A single tryptophan sits among the charged side chains on one helical face of an ESAT-6-like protein from Acidimicrobiales. That face was the target for an antibody Fv, which a script mutated in rounds, always starting from the best design so far, the parent sequence. Every structure and binding outcome here was computed, and none was measured.

Target sequence: MSAEIKLRADEARSHADDVRKTKEEAQQLMDSLRNRIDGLVDSFTGRTHDKFIERIDEWKTSNDEMNEALYNLGQFLETAANTIEQVDTDLASQLG

Starting Fv: VH: QVQLQESGPGLVKPSETLSLTCTVSGSSVSAYAWHWVRQPPGKGLEGLGVISSKGTTYYNSALMSRVTISKDNSKSQVSLKMSSLTAADTAVYYCARNTGWPMMGVWGQGTTVTVSS VL: DIQMTQSPSSLSASLGDRVTISCSASQGISYNLNWYQQKPDGTVKLLIYYASKLQSGVPSRFSGSGSGTDYTLTISSLQPEDIATYYCQQESNYRYTFGGGTKLEIK

Computed backbone of the complex, before any changes:
């Protein structure tokens, strides 16, 4: 594999790792919020409780969609890096 | 006290559409997310989908072309429709509610649906 | 969808035994894993949420642990009422998926 192609594949993997780390940090923030909120769910009754639950569900829905997108981006970058290396390896082997 | 009760036809013919209703007491329908889960005989639990508090639906990818989940706050009901039934859709069907944060904390007792010619 | 692989599929143990059930996800799920108990009559209840948090009313002999893709349910001392099938389920996204289940029997 040429040094230039290896460097570009390594850069793509570095970005994939950064995306995965960002996803983990976002999850940890939501976990911290979840822990703080769990203790409050039973403190409300009636319509106030229902509104609180509704807001939590809206937030959870948005967070899950964001984390799925971040996961998919990380996977795309990893796949791109592997594809770049495989194409170069295949071409080199064919030239012989 | 939150109670969920599934109801439906019991026996349905292949190619028809299944309609199930989950009747909810002791809980707001609009404030929570609601799930449908099924269990074929002798097999494990399979999630069919969820409807969020604001009405956004997310379906099992293998079934999404055939499944529709809806809710009606004025009737205190959550509904499942599944088209193009086959014998493989024979199962016990459950509805479930999230308990505050995102887990299925309250379950119905389940209703049996048999798909037979 | 995130695939959940649960092992073993069945397990037989003696009263008082420590029982461990494993669950593996096809991608990291950041503790967004729940455990459910299904009794022989078909009733289902939540045992453990967020990988390790005990649902209200669940005996303390149940515990959960794990991180990333690998999670474990433990029953520290098996009791007769623990005859059930146990399911893990991921909630890292709203396309929730279940493990295949572990049928627990008592010798």
């Amino acid at each position: 594999m040429s040094a230039e192609i290896k460097l570009r594949a390594d850069e793509a993997r570095s970005h994939a790792d950064d995306v995965r780390k960002t996803k983990e940090e976002a999850q940890q923030l939501m976990d911290s919020l979840r822990n703080r909120i769990d203790g409050l769910v039973d403190s409300f009754t009636g319509r106030t409780h229902d509104k609180f639950i509704e807001r939590i569900d809206e937030w959870k829905t948005s967070n899950d969609e964001m984390n799925e997108a971040l996961y998919n981006l990380g996977q795309f970058l990893e796949t791109a890096a592997n594809t770049i290396e495989q194409v170069d390896t295949d071409l080199a082997s064919q030239l012989g | 006290q939150v109670q969920l009760q599934e109801s439906g036809p019991g026996l349905v013919k292949p190619s028809e559409t299944l309609s199930l209703t989950c009747t909810v007491s002791g809980s707001s329908v609009s404030a929570y997310a609601w799930h449908w889960v099924r269990q074929p005989p002798g097999k494990g639990l399979e999630g069919l989908g969820v409807i969020s508090s604001k009405g956004t639906t997310y379906y099992n990818s293998a079934l999404m072309s055939r499944v529709t989940i809806s809710k009606d706050n004025s009737k205190s009901q959550v509904s499942l429709k599944m088209s193009s039934l086959t014998a493989a859709d024979t199962a016990v069907y459950y509805c479930a509610r999230n308990t505050g944060w995102p887990m299925m904390g309250v379950w119905g007792q389940g209703t049996t649906v048999t798909v037979s010619s | 969808d995130i695939q959940m692989t649960q092992s073993p599929s069945s397990l037989s143990a003696s009263l008082g035994d420590r029982v461990t059930i494993s669950c593996s996800a096809s991608q990291g799920i950041s503790y967004n894993l729940n455990w459910y108990q299904q009794k022989p009559d078909g009733t289902v209840k939540l045992l453990i949420y967020y990988a390790s948090k005990l649902q209200s009313g669940v005996p303390s002999r149940f515990s959960g642990s794990g991180s990333g893709t690998d999670y474990t349910l433990t029953i520290s001392s098996l009791q007769p009422e623990d005859i059930a099938t146990y399911y893990c389920q991921q909630e890292s996204n709203y396309r929730y998926t279940f493990g295949g289940g572990t049928k627990l029997e008592i010798k």

Binder residues carry HC for heavy chain or LC for light chain, and unprefixed residues belong to the target. Numbering is sequential along each chain.

At the start, HC W101 lay against that tryptophan, W59, along with I56 and R34. The other heavy-chain loops ran from H49 to E65, while the light chain reached across to Q27, D31 and Y71.

## Round 1: HC 53 and 102

On this prediction, S to R at HC position 53 with P to I at HC 102 would weaken binding. The serine had hydrogen-bonded to D57 through both backbone and side chain, and the proline had rested on R34 and K60. The variant had no reliable pose. Arginine might suit such acidic surroundings, but it may have been too long for the serine's place.

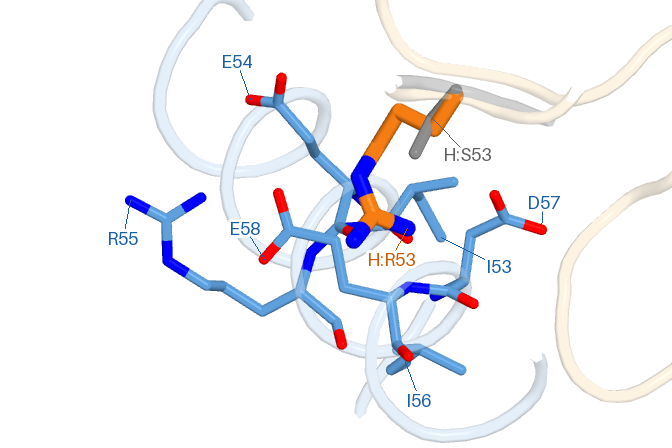
S to R at HC 53, overlaid on the parent pose near E54, D57 and E58, with the old side chain gray, the new one orange and target residues blue. Dashes in these pictures mark polar contacts in a single prediction; the text follows the consensus of the predictions, so the two can differ.

## Round 2: HC 32, LC 30 and 92

With Y to S at HC 32, S to I at LC 30 and S to N at LC 92, predicted binding seemed weaker than the parent's. HC Y32 had hydrogen-bonded to H49 and covered I53, LC S30 had leaned on Q27, and LC S92 had only grazed the target. No dependable pose emerged, though losing a ring from hydrophobic I53 is a plausible cost.

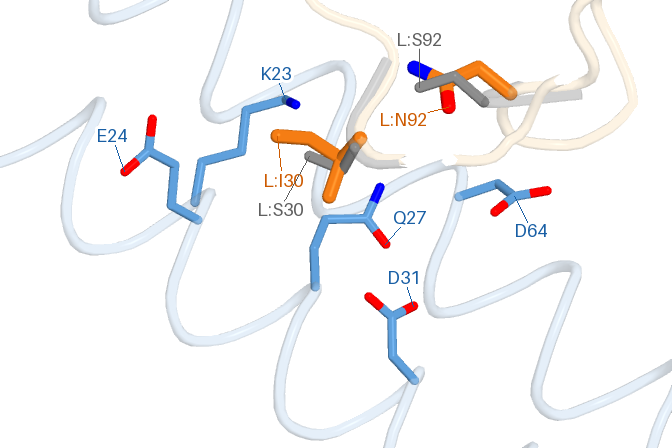
S to I at LC 30 and S to N at LC 92, overlaid on the parent pose near Q27 and D64.

## Round 3: HC 102 and LC 50

The variant with P to I at HC 102 and Y to Q at LC 50 showed better predicted binding and became the parent sequence. The isoleucine gave up the proline's contacts. The glutamine kept the tyrosine's hydrogen bond to D31 and added one to R34, as an amide can both donate and accept. The pose shifted, bringing HC W101 against N63 and LC E91 into a salt bridge with K60. Neither mutation can take sole credit.

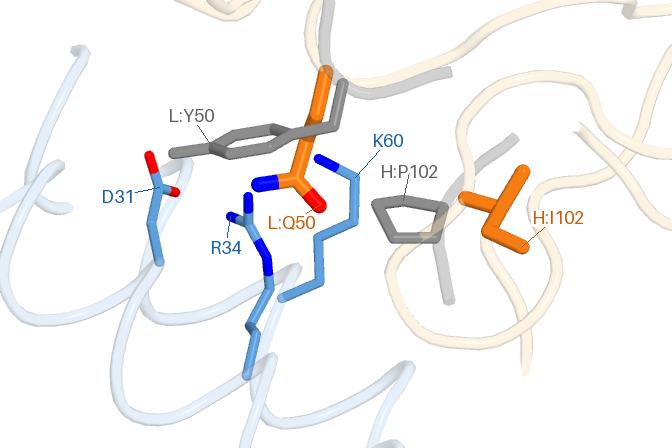
Y to Q at LC 50 and P to I at HC 102, with D31, R34 and K60.

## Round 4: HC 31 and LC 53

In the model, A to Y at HC 31 with K to Q at LC 53 left the Fv a poorer binder. The tyrosine merely sat against E54, as the alanine had. The glutamine lost the lysine's hydrogen bond to N35 and found no lasting replacement, suggesting that lysine's reach or charge mattered.

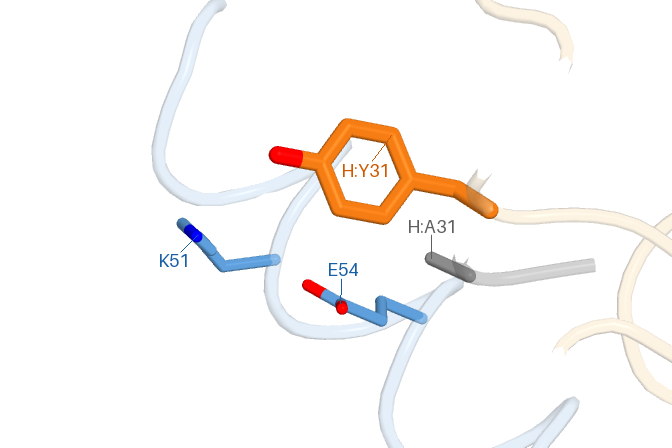
A to Y at HC 31, beside K51 and E54.

## Round 5: HC 32 and LC 53

Y to K at HC 32 and K to Y at LC 53 together seemed to hurt predicted binding badly. The parent's tyrosine had spread across I53, E54 and D57, and its lysine had bonded to N35. The variant could not be placed with confidence. A flexible, charged chain may be a poor substitute for a ring over I53.

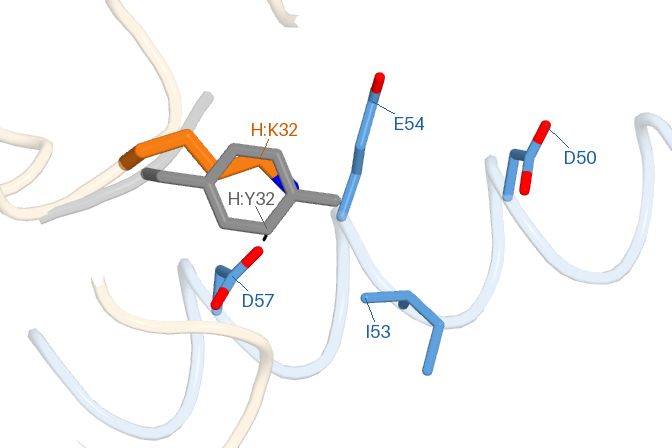
Y to K at HC 32, with D50, I53, E54 and D57.

## Round 6: HC 32 and 58, LC 94

The model estimated that Y to K at HC 32, Y to E at HC 58 and Y to E at LC 94 sharply diminished binding. HC Y58 had brushed E65 and E68, while LC Y94 had rested on D64. The new pose was uncertain, but besides removing the ring at HC 32, these mutations put glutamates beside an acidic patch, where repulsion would be expected.

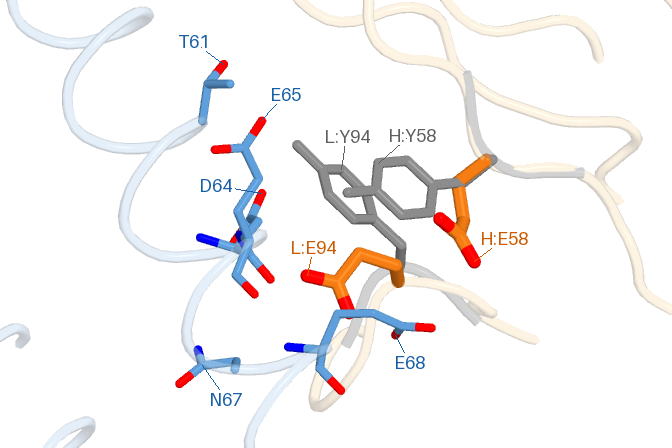
Y to E at LC 94 and HC 58, overlaid on the parent pose near D64, E65 and E68.

## Round 7: HC 28 and 53

S to I at HC 28 with S to R at HC 53 was predicted to make binding much weaker. HC S28 had scarcely reached E54, whereas HC S53 hydrogen-bonded to T61 in this parent. No trustworthy pose was found. Arginine at HC 53 had now failed alongside different partners, pointing to limited room there.

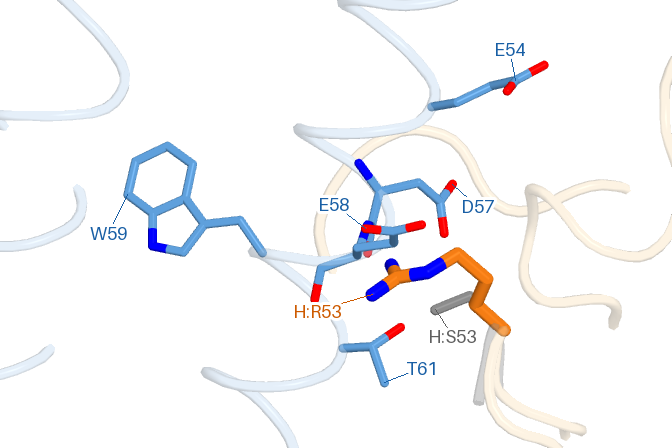
S to R at HC 53, overlaid on the parent pose near D57, E58 and T61.

## Round 8: LC 53, 91 and 93

For K to I at LC 53, E to R at LC 91 and N to V at LC 93, computed binding fell far below the parent's. The lysine had bonded to N35, the glutamate had paired with K60, and the asparagine had skimmed E68 and Y71. The model settled on no clear pose. Reversing the charge facing K60 could have turned attraction into repulsion.

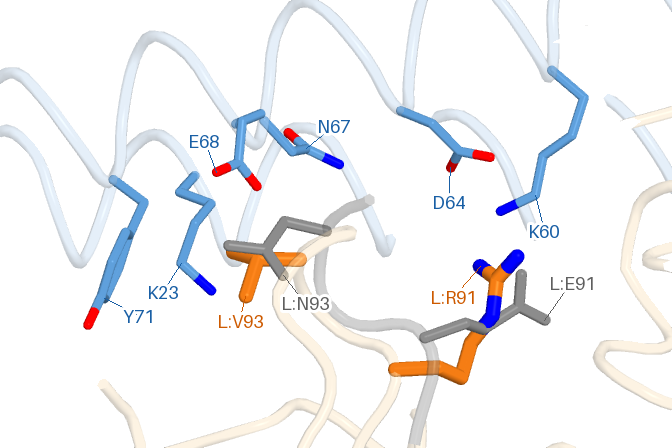
N to V at LC 93 and E to R at LC 91, with K60, D64, E68 and Y71.

## Round 9: HC 32 and 100

The variant carrying Y to F at HC 32 and G to N at HC 100 showed much poorer predicted binding. Its pose was unreliable. Phenylalanine kept the ring that had covered I53 but dropped the hydroxyl. The glycine had lain close to I53, I56, D57 and K60, so adding a side chain may have crowded the interface.

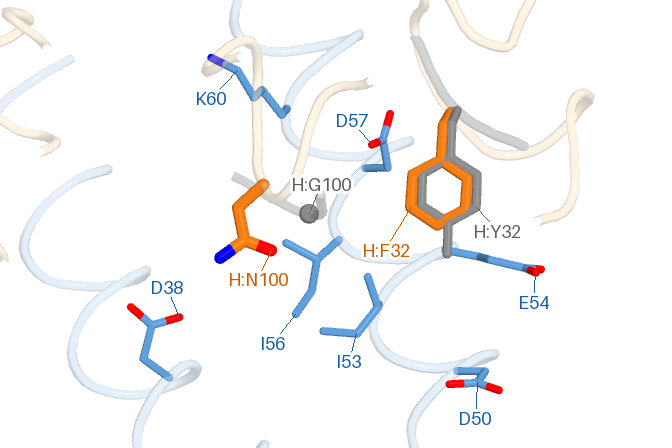
G to N at HC 100 and Y to F at HC 32, overlaid on the parent pose near I53, I56 and D57.

## Round 10: HC 58, LC 28 and 93

In the model, Y to R at HC 58, G to S at LC 28 and N to T at LC 93 improved binding, and all were carried forward. Arginine turned a glancing contact into a salt bridge with E65. Serine hydrogen-bonded to E24, where glycine had no steady partner. Threonine settled against Y71, as did LC I2 and LC Q27. Each new side chain suited its neighbor, so the gain may have been shared.

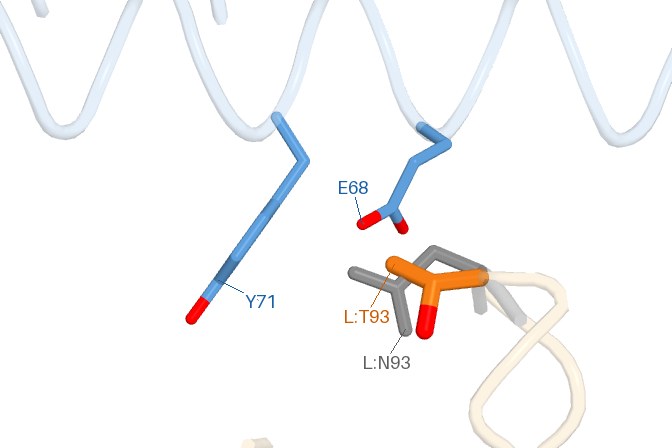
N to T at LC 93, beside E68 and Y71.

## Round 11: HC 32 and 33

Y to W at HC 32 with A to R at HC 33 appeared to hurt modelled binding. The tryptophan kept contact with I53 and added H49. Where alanine had just touched D57, arginine formed salt bridges with D57 and D64 and a hydrogen bond to T61. However, the light chain lost contacts with K23, E24 and Y71, which may have outweighed those gains.

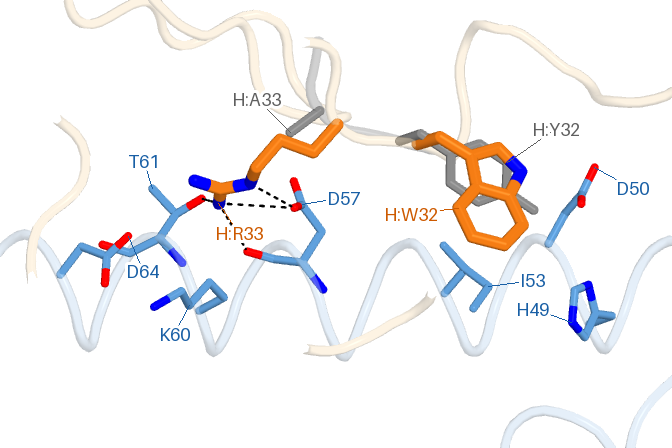
A to R at HC 33 and Y to W at HC 32, with H49, I53, D57, T61 and D64.

## Round 12: LC 27 and 32

The model estimated that Q to E at LC 27 and N to G at LC 32 boosted binding, making this the new parent sequence. Glutamate retained the glutamine's contact with Y71 and added salt bridges to R20 and K23, a natural match for that basic corner. Glycine shed only a faint contact with Q27. Elsewhere, LC Y96 gained a hydrogen bond to D64, while LC R95 lost its salt bridge to E68. The new charge pairing is the likelier explanation, though it was not tested alone.

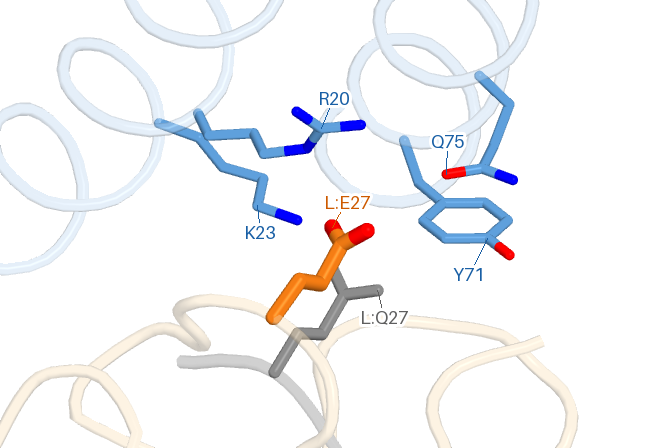
Q to E at LC 27, with R20, K23, Y71 and Q75.

## Round 13: HC 52 and 100, LC 53

S to M at HC 52, G to H at HC 100 and K to M at LC 53 would, by prediction, greatly weaken binding. At the lightly engaged heavy-chain positions, methionine now pressed on T61, and histidine reached D38, V41 and I53. At LC 53, though, methionine lost the lysine's salt bridge to D31 and hydrogen bond to N35. That loss, or strain from replacing the glycine, may have dominated.

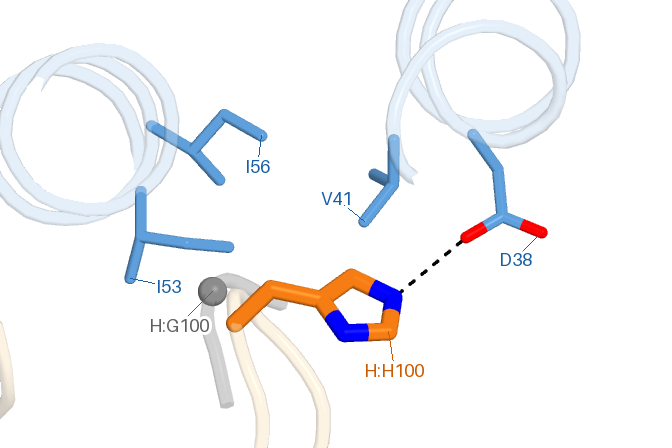
G to H at HC 100, with D38, V41, I53 and I56.

## Round 14: HC 30 and 101, LC 27

With S to R at HC 30, W to F at HC 101 and E to Y at LC 27, computed binding seemed lower than the parent's. HC 30 stayed marginal, near E54. Phenylalanine held R34, I56 and W59 and added I37, but missed the tryptophan's contacts with K60 and N63. Tyrosine lay against R20 and K23 without the salt bridges. Either the smaller ring or the missing charge could explain the drop.

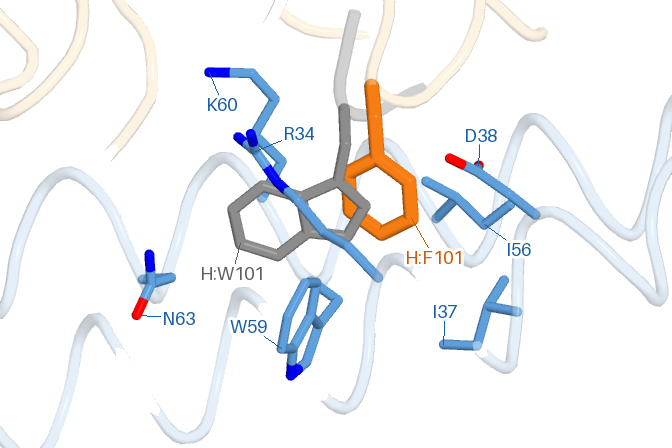
W to F at HC 101, with R34, I37, I56, W59, K60 and N63.

## Round 15: LC 91 and 94

The variant with E to G at LC 91 and Y to D at LC 94 showed far poorer predicted binding. No convincing pose remained. Glycine removed the partner for K60, and aspartate replaced a ring that had lain along D64, E65 and E68. As in round 6, an acid probably sat badly among those carboxylates.

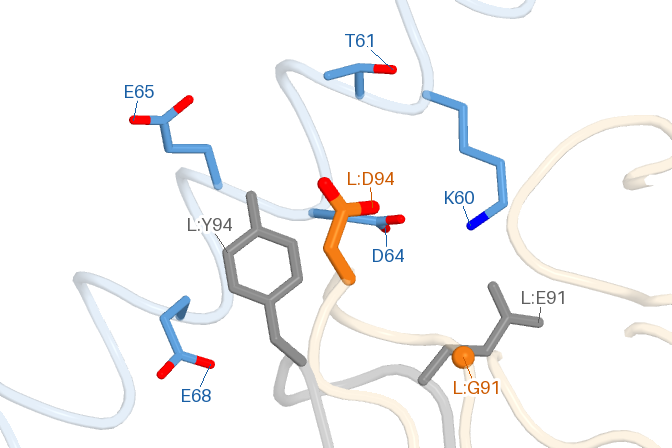
Y to D at LC 94 and E to G at LC 91, overlaid on the parent pose near K60, D64, E65 and E68.

## Round 16: LC 29 and 50

In this model, I to P at LC 29 with Q to L at LC 50 left the Fv much worse at binding. Both original residues had only light contacts by now. Leucine packed against R34 and N35, and proline grazed Q27, but the pose moved, costing light-chain contacts with R20 and Y71. Proline may have reshaped its loop, or leucine may have suited its polar neighbors poorly.

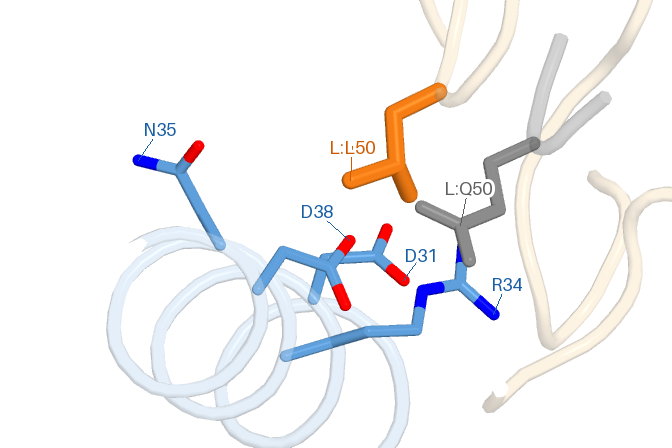
Q to L at LC 50, with D31, R34, N35 and D38.

## Round 17: HC 53 and LC 96

S to V at HC 53 with Y to F at LC 96 seemed to hurt predicted binding severely. The variant's pose could not be trusted. Both mutations removed a hydroxyl, from a serine bonded to D57 and a tyrosine bonded to D64, which probably left those carboxylates facing nonpolar groups.

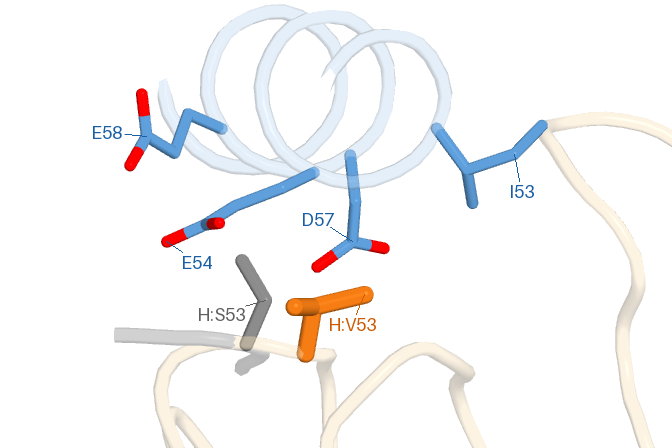
S to V at HC 53, with I53, E54, D57 and E58.

## What the target wants

The best design came from round 12 and kept the mutations of rounds 3 and 10. Its predicted binding was far better than the starting Fv's, with moderate confidence in the modelled interface.

Final Fv: VH: QVQLQESGPGLVKPSETLSLTCTVSGSSVSAYAWHWVRQPPGKGLEGLGVISSKGTTRYNSALMSRVTISKDNSKSQVSLKMSSLTAADTAVYYCARNTGWIMMGVWGQGTTVTVSS VL: DIQMTQSPSSLSASLGDRVTISCSASESISYGLNWYQQKPDGTVKLLIYQASKLQSGVPSRFSGSGSGTDYTLTISSLQPEDIATYYCQQESTYRYTFGGGTKLEIK

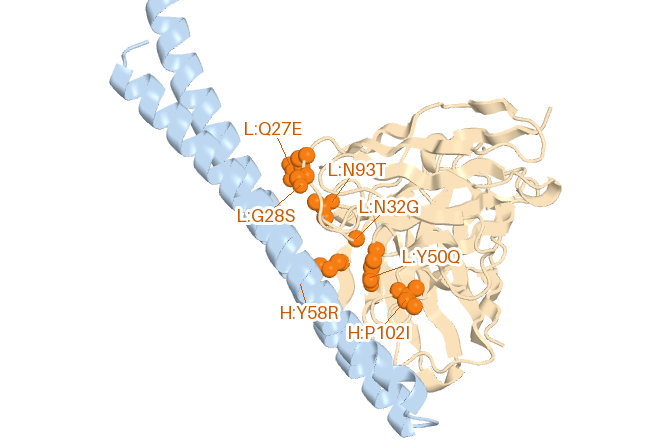
The final complex, with the target pale blue, the binder pale orange and side chains that differ from the start as orange spheres.

Mutations always came in groups, so preferences at single positions are inferences. The predictions favor an aromatic core, with tryptophan at HC 101 against R34, I56 and W59, and tyrosines at HC 32 over I53 and at LC 94 along D64 to E68. Around it, they favor matched charges: LC E27 for R20 and K23, LC E91 for K60, HC R58 for E65, HC K54 for E58, and LC K53 for D31.

They also favor hydroxyls at HC 53, LC 28 and LC 96, facing D57, E24 and D64, along with threonine at LC 93 against Y71 and glutamine at LC 50. They disfavor acids near D64 to E68, bulk at HC 53 or HC 100, and nonpolar replacements for hydrogen-bonding side chains. Extra local contacts did not improve predicted binding when the light chain lost its hold elsewhere.